The binder covers a largely helical patch, bordered by loops, on a bacterial protein containing a LAGLIDADG homing endonuclease domain. The patch offers hydrophobic and aromatic side chains alongside several charged ones, and the 75-residue minibinder meets it with its second and third helices.

Target sequence: MNKEEQIKFIEDNYPMEKHIRSKRYMRHTFFSKIETEMQAYLLGLYASDGNINEKRKTFRIHLSYDDAYIVNYFKDIICPTARTFVIERGKQKIGRHGEIYECATTYSVDINSTTLCQDLVALGLGYRKT

Starting binder sequence: ERITVRELRELLREVLEDYESDDAFSVLIRLRHYFPGKSSRRRELFAALFAAVATGDREGVREIVEILLREADSQ

The two are predicted to dock like this:
Amino acid sequence: MNKEEQIKFIEDNYPMEKHIRSKRYMRHTFFSKIETEMQAYLLGLYASDGNINEKRKTFRIHLSYDDAYIVNYFKDIICPTARTFVIERGKQKIGRHGEIYECATTYSVDINSTTLCQDLVALGLGYRKT
Amino acid sequence: ERITVRELRELLREVLEDYESDDAFSVLIRLRHYFPGKSSRRRELFAALFAAVATGDREGVREIVEILLREADSQ
């Protein structure tokens, strides 16, 4: 299945539907069944850098601002109107020996969806404190 | 939990040897914390590995695993 065929398949089988509380349209079932390279690719990106709050049913991707294109890729495919955040932290004392590091500006997206979060938990990708 | 470079190499070879089994996906999920977004390229390679495993792309799995192993060795 080429990229154009995958986009069509996703549009047909994983439609945007209105989230009642936020009133945003999103593909709630995007991870309910992994059928395309695009879905598996995004699953891998989530697996690397994603997080969920199971209680709040909030999906989040949080990366360096240099990686904003990855965050926006998630947003544009799953929930194009989702809230995004830019966070500037500057220098922080975070080393084992008190070293000072320049913390990168970060960019994040939050998506509230019970189904999206439940499906990720079912795949073994729920919140994990490590 | 933390994974050593040796453990990472062993797990990536396991994926290469058995990528068509249900176990391959669970191995990739276990590795997610080792690829903490160190670079955009590495992150995208890991995501591409998920796609290759999900679609049974044997050459894709091999190529991506070999790249990741070389990068692990150079650290």

Every structure here is computed, and every change in binding reflects how a predictive model rates the interface, with nothing measured. Each mutant is made from, and compared with, the best design so far, called the current lead.

The first mutant changes binder arginine 43 to threonine and alanine 51 to lysine, both in the third helix. Arg43 forms salt bridges with target Asp49 and Asp67 and touches Leu63, while Ala51 rests against target Glu37 and Tyr41. The predicted effect is negative, and the model cannot place the mutant with confidence. Lost salt bridges or crowding by the lysine could each be responsible.

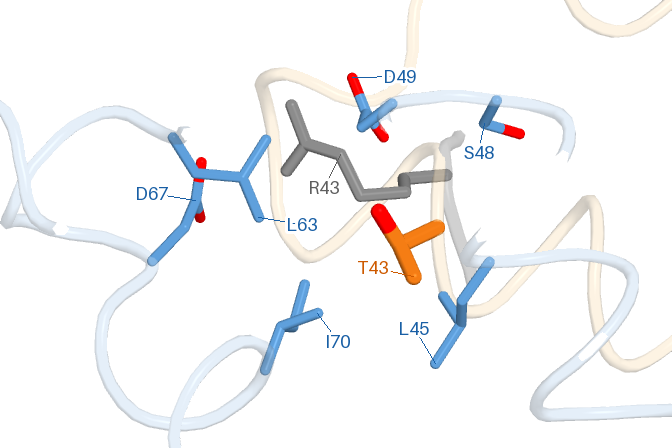
Arginine 43 to threonine, overlaid on the earlier pose near target Asp49, Leu63 and Asp67, with the old side chain gray, the new one orange and target residues blue. Dashes in these pictures mark polar contacts in a single prediction; the discussion ignores those that don't recur across predictions.

Binder alanine 47, whose methyl group nestles among target Tyr41, Gly44 and Leu45, is changed to isoleucine. This mutant scores far below the current lead and has no reliable pose. The helices probably approach too closely here to admit a branched side chain.

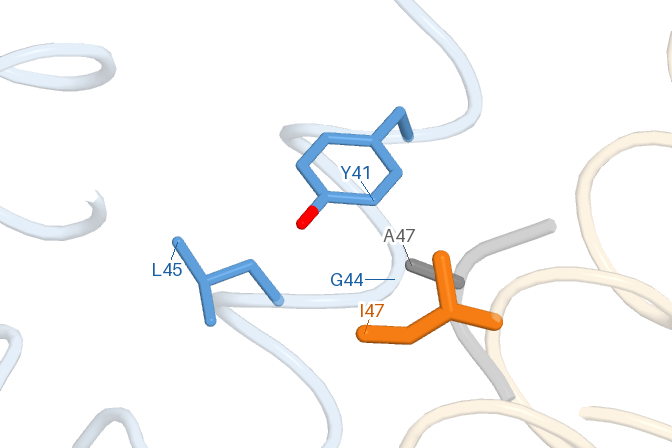
Alanine 47 to isoleucine, with target Tyr41, Gly44 and Leu45.

Farther along the third helix, binder alanine 54 only grazes target Ala40. Changing it to phenylalanine is expected to enhance affinity. The ring reaches target Ile34, Glu35, Thr36, Glu37 and Ala40, apparently covering a surface that the methyl group leaves open. The Phe54 mutant becomes the current lead.

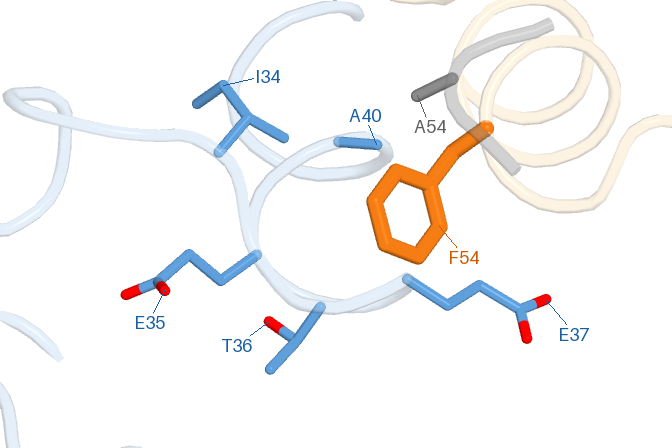
Alanine 54 to phenylalanine, with target Ile34, Glu35, Thr36, Glu37 and Ala40.

Binder phenylalanine 46, in light contact with target Gly44, Ala47 and Ser48, is changed to glutamine. The result is inferior by the score. Gln46 makes a hydrogen bond to target Ser48, but binder Phe25 loses target Ile34 and binder Ile29 loses target Leu123. One polar bond seems a poor exchange for the ring's support of nearby packing.

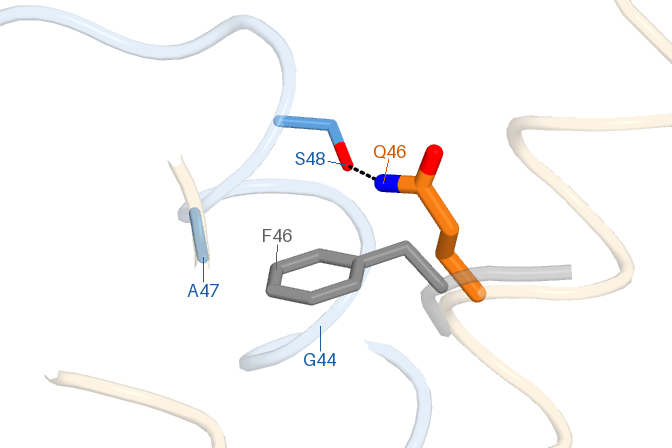
Phenylalanine 46 to glutamine, with target Gly44, Ala47 and Ser48.

The next mutant combines phenylalanine 25 to tryptophan, in the second helix, with alanine 48 to valine. Binder Phe25 touches target Ile34 and Leu43, and Ala48 brushes target Tyr41. The pair underperforms in silico. Val48 settles against Tyr41, but Trp25 keeps only Leu43, and binder Glu44 loses its hydrogen bond to target Tyr69. With other contacts shifting too, the added bulk may unsettle the fit, though neither mutation can be singled out.

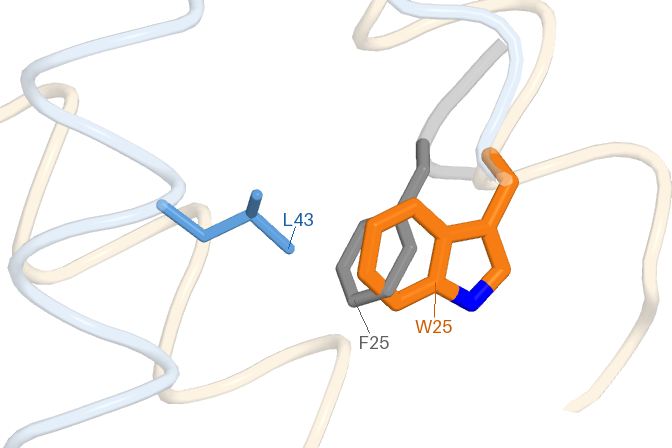
Phenylalanine 25 to tryptophan beside target Leu43, with the old binder overlaid on the new pose.

Binder lysine 38 lies in a loop and has no steady target contact. It is changed to arginine, along with alanine 48 to arginine at the edge of target Tyr41. This mutant scores below the current lead. Arg38 only skims target Asp49, Arg48 only skims Tyr41, and binder Glu44 moves its hydrogen bond from target Tyr69 to Tyr41. Neither arginine finds a salt bridge, so they appear to offer little in return for the rearrangement.

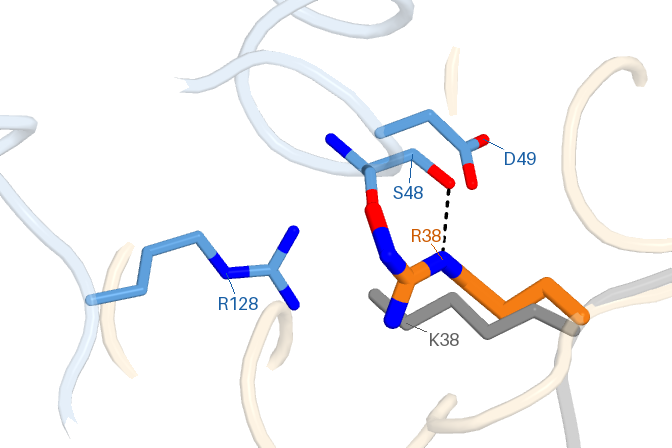
Lysine 38 to arginine, with target Ser48, Asp49 and Arg128.

Binder alanine 47, still against target Tyr41, Gly44 and Leu45, is now changed to valine. The predicted effect is strongly negative, and no dependable pose emerges. Even two extra carbons seem to exceed the available room.

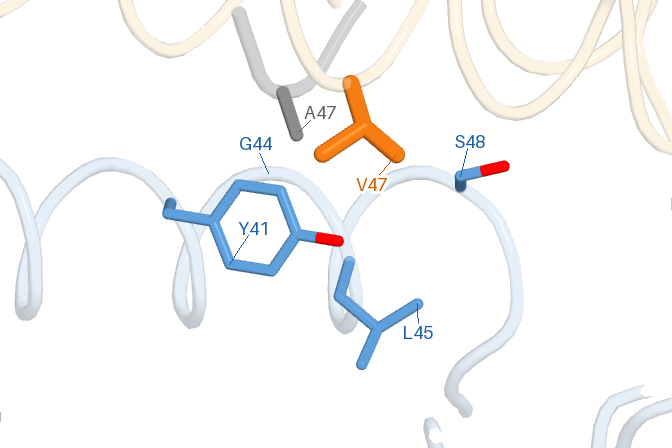
Alanine 47 to valine, with target Tyr41, Gly44, Leu45 and Ser48.

Changing binder phenylalanine 46 to tyrosine adds a hydroxyl to the ring that skirts target Gly44, Ala47 and Ser48. The mutant outperforms the current lead in silico. All three contacts become firmer, and binder Arg43 now reaches target Ile70. No hydrogen bond appears for the hydroxyl, so better seating of the ring is the likelier explanation. Tyr46 is carried forward with Phe54.

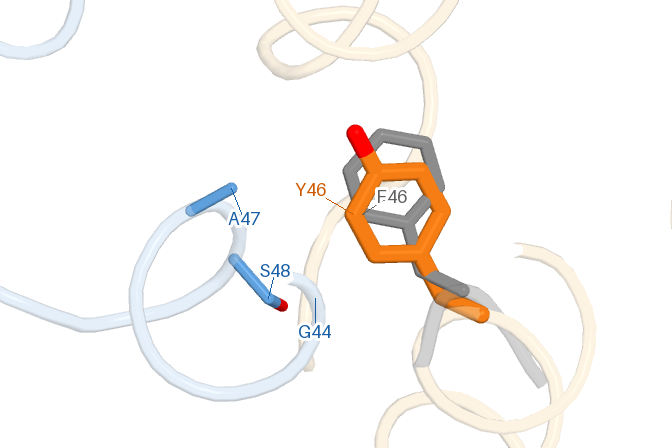
Phenylalanine 46 to tyrosine, with target Gly44, Ala47 and Ser48.

Arginine 32 to serine, in the binder's second helix, is paired with phenylalanine 50 to tryptophan, in its third. Arg32 lies against target Ala47 and Leu125, and Phe50 against target Ala40, Leu43 and Gly44. Together the mutations are expected to reduce affinity. Ser32 retains only Ala47, while Trp50 gives up Ala40 and spans Leu43, Gly44, Ala47 and Leu125. Binder Phe25 and Phe54 also lose their respective contacts with target Ile34 and Glu37. This mutant alone cannot show which mutation is costly.

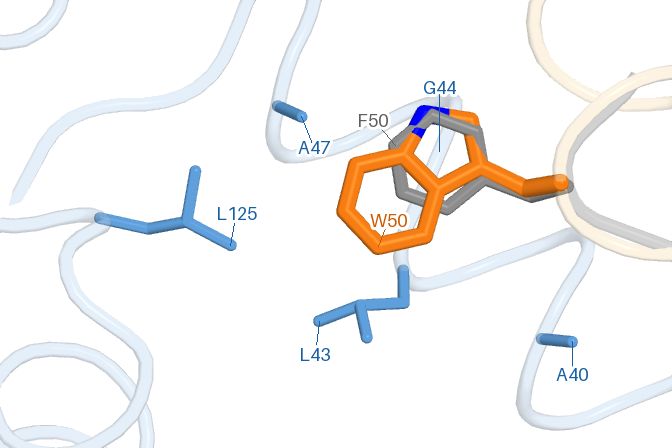
Phenylalanine 50 to tryptophan, with target Ala40, Leu43, Gly44, Ala47 and Leu125.

Binder glutamate 44, which leans on target Tyr69 and hydrogen bonds to it, is changed to arginine. By the score, the mutant is inferior. A hydrogen bond to Tyr69 survives, but the packing against it does not, and binder Phe25, Arg43 and Phe50 lose some contact too. The longer, oppositely charged side chain probably fits this spot less snugly.

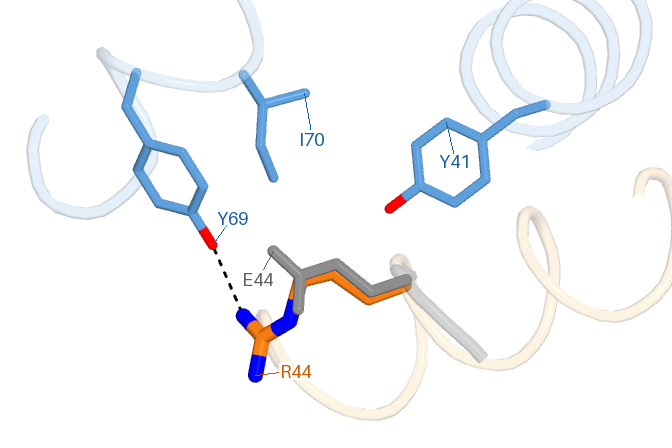
Glutamate 44 to arginine, with target Tyr41, Tyr69 and Ile70.

Binder alanine 51, now in slight contact with target Glu37, Ala40 and Tyr41, is changed to glutamine. The mutant underperforms badly in silico and cannot be placed reliably. Light contact need not mean spare room: this position probably faces the target too directly for a long side chain, which may also apply to the earlier lysine.

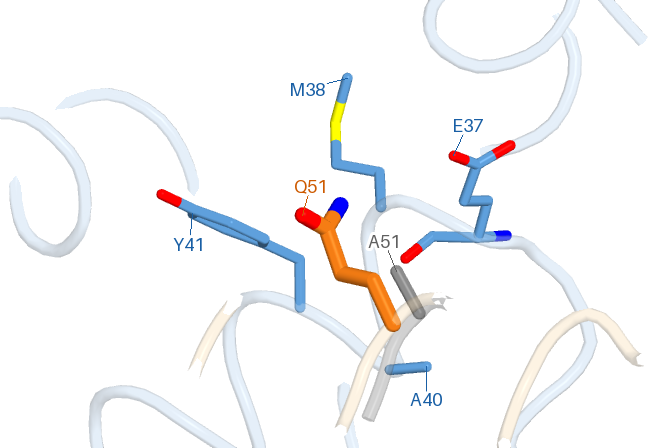
Alanine 51 to glutamine, overlaid on the earlier pose near target Glu37, Met38, Ala40 and Tyr41.

Glutamate 44 to alanine is combined with tyrosine 46 to histidine. Binder Glu44 engages target Tyr69, and binder Tyr46 covers target Gly44, Ala47 and Ser48. The predicted effect is large and negative, leaving the pose uncertain. Removing a hydrogen bond while shrinking the ring plausibly weakens two neighboring supports, though their shares are unknown.

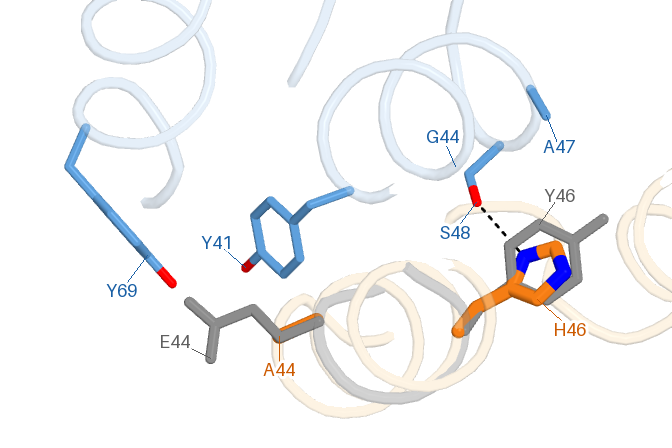
Glutamate 44 to alanine and tyrosine 46 to histidine, with target Tyr41, Gly44, Ala47, Ser48 and Tyr69.

Binder arginine 32, which touches target Ala47 and Leu125, is changed to serine on its own. This mutant scores far below the current lead. Ser32 keeps Ala47 and hydrogen bonds to target Arg128, but loses Leu125, and binder Phe25, Tyr46 and Phe50 all lose some packing. Arginine's long stem appears to matter as a packing surface. The milder setback when Trp50 accompanies Ser32 suggests that tryptophan partly compensates.

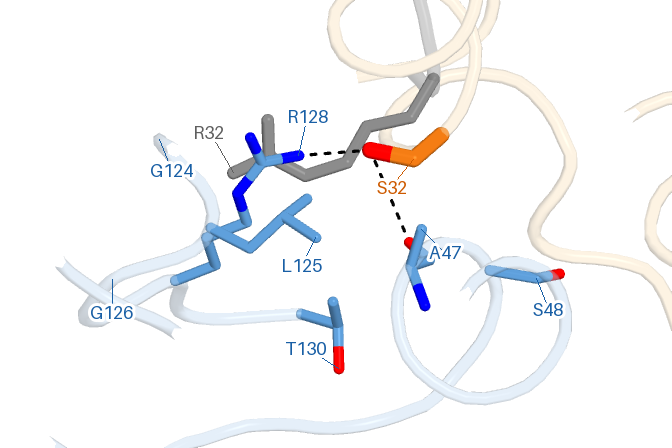
Arginine 32 to serine, with target Ala47, Gly124, Leu125 and Arg128.

Another mutant joins leucine 31 to methionine with phenylalanine 50 to tryptophan. Binder Leu31 has no steady target contact, whereas Phe50 meets target Ala40, Leu43 and Gly44. The combination is superior by the score. Met31 also stays clear of the target, Trp50 covers target Leu43, Gly44 and Ala47, and binder Arg32 gains a hydrogen bond to the backbone of target Ala47. Binder Phe25, Arg43 and Tyr46 give up some contact. The broader ring is a plausible source of the gain, consistent with the Ser32 comparison, but an indirect contribution from Met31 cannot be excluded. Both mutations enter the current lead.

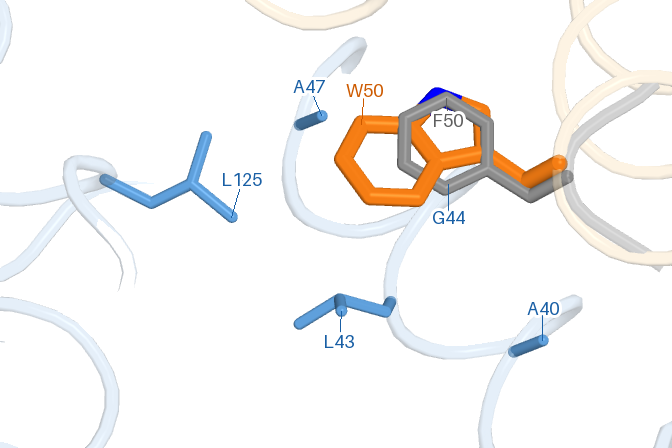
Phenylalanine 50 to tryptophan, with target Ala40, Leu43, Gly44, Ala47 and Leu125.

In this background, binder alanine 47, beside target Tyr41, Gly44 and Leu45, is again changed to valine. The mutation is expected to reduce affinity sharply. Val47 keeps the same neighbors, but binder Arg32 loses its backbone hydrogen bond, and binder Ser40 and Glu44 lose, respectively, a hydrogen bond and packing with target Tyr69. Valine may act as a wedge that loosens contacts on either side.

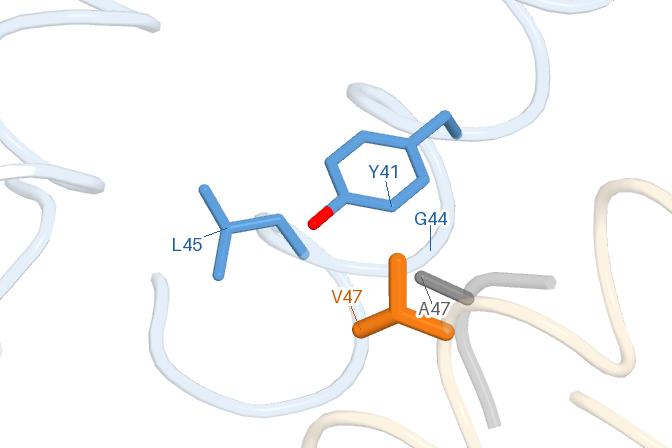
Alanine 47 to valine, with target Tyr41, Gly44 and Leu45.

Tyrosine 46 to phenylalanine is paired with alanine 47 to leucine. Binder Tyr46 rests on target Ala47 and Ser48, and binder Ala47 on target Tyr41, Gly44 and Leu45. The mutant is far inferior by the score, with no trustworthy pose. Leucine is the likelier cause, given the other enlargements at position 47, although undoing the earlier tyrosine gain may contribute.

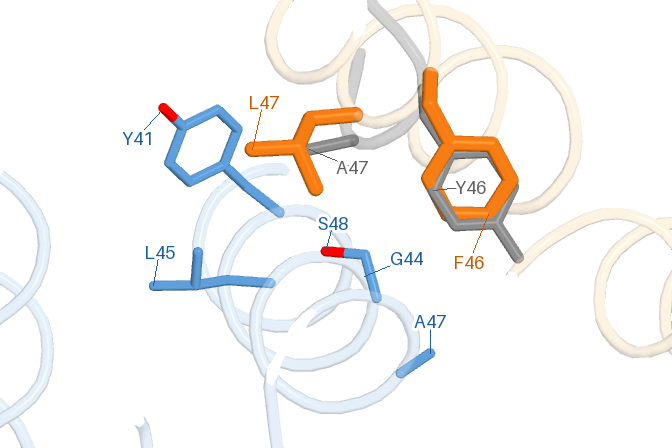
Tyrosine 46 to phenylalanine and alanine 47 to leucine, with target Tyr41, Gly44, Leu45, Ala47 and Ser48.

Binder Arg32 now hydrogen bonds to the backbone of target Ala47 and touches that residue, Leu125 and the like-charged Arg128. Changing arginine 32 to serine here has a strongly negative predicted effect. Serine bonds to Arg128 and still touches Ala47, but the backbone bond and Leu125 contact vanish, and binder Tyr46 loses target Ala47. Arginine's reach seems to outweigh any charge repulsion, even with Trp50 present.

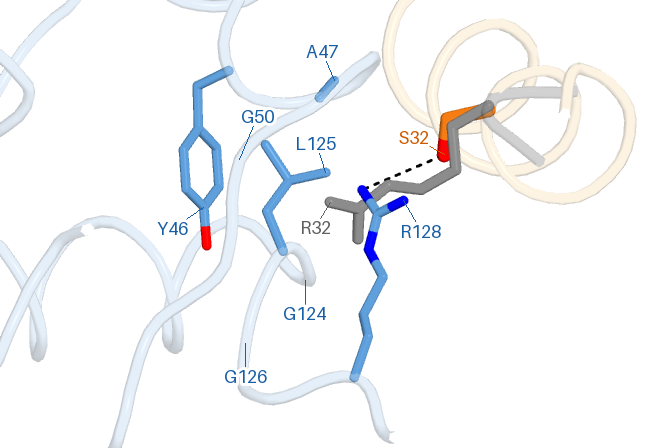
Arginine 32 to serine, with target Ala47, Gly124, Leu125 and Arg128.

Arginine 43 to lysine is combined with tyrosine 46 to asparagine. Binder Arg43 bridges target Asp49 and Asp67, and binder Tyr46 lies on target Ala47 and Ser48. The mutant underperforms in silico. Lys43 pairs only with Asp49, and Asn46 merely brushes target Gly44 and Ser48. Binder Arg32 and Ser40 lose their hydrogen bonds, while Trp50, Ala51 and Phe54 gain some packing. Both the narrower reach of lysine's charged group and the missing ring could contribute.

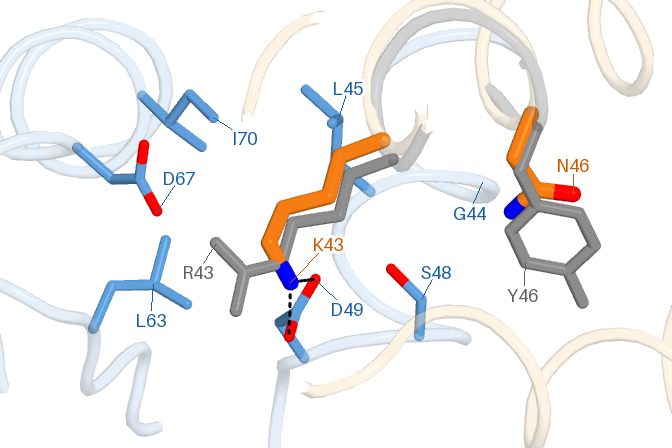
Arginine 43 to lysine and tyrosine 46 to asparagine, with target Gly44, Ser48, Asp49 and Asp67.

The best design overall carries leucine 31 to methionine, phenylalanine 46 to tyrosine, phenylalanine 50 to tryptophan and alanine 54 to phenylalanine. It scores far above the starting binder, and its interface is predicted with confidence.

Final binder sequence: ERITVRELRELLREVLEDYESDDAFSVLIRMRHYFPGKSSRRRELYAALWAAVFTGDREGVREIVEILLREADSQ

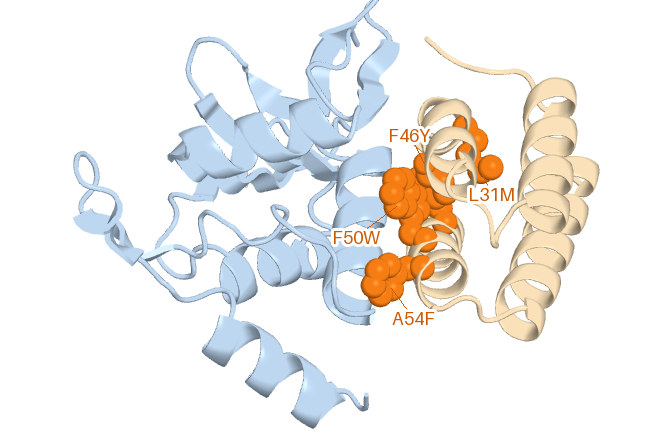
The whole final complex, with the target pale blue, the binder pale orange and the side chains that differ from the start as orange spheres.

For this target, the predictions favor a binder helix that sets large aromatic side chains around small ones. Tyrosine suits binder position 46, over target Ala47 and Ser48, and phenylalanine suits position 54, over the target's Ile34 to Thr36 loop and Ala40. Tryptophan at 50, over target Leu43 and Gly44, is also favored, though less cleanly separated from its companion mutations. Binder positions 47 and 51 do best as alanine.

Around this core, the predictions favor binder Arg32 reaching target Leu125 and the Ala47 backbone, and binder Glu44 holding target Tyr69. They also support keeping binder Arg43 between target Asp49 and Asp67, although it is only ever replaced alongside another mutation. The changes to avoid are added bulk at binder positions 47 and 51, a short side chain at 32, charge reversal at 44, and smaller polar replacements for the ring at 46.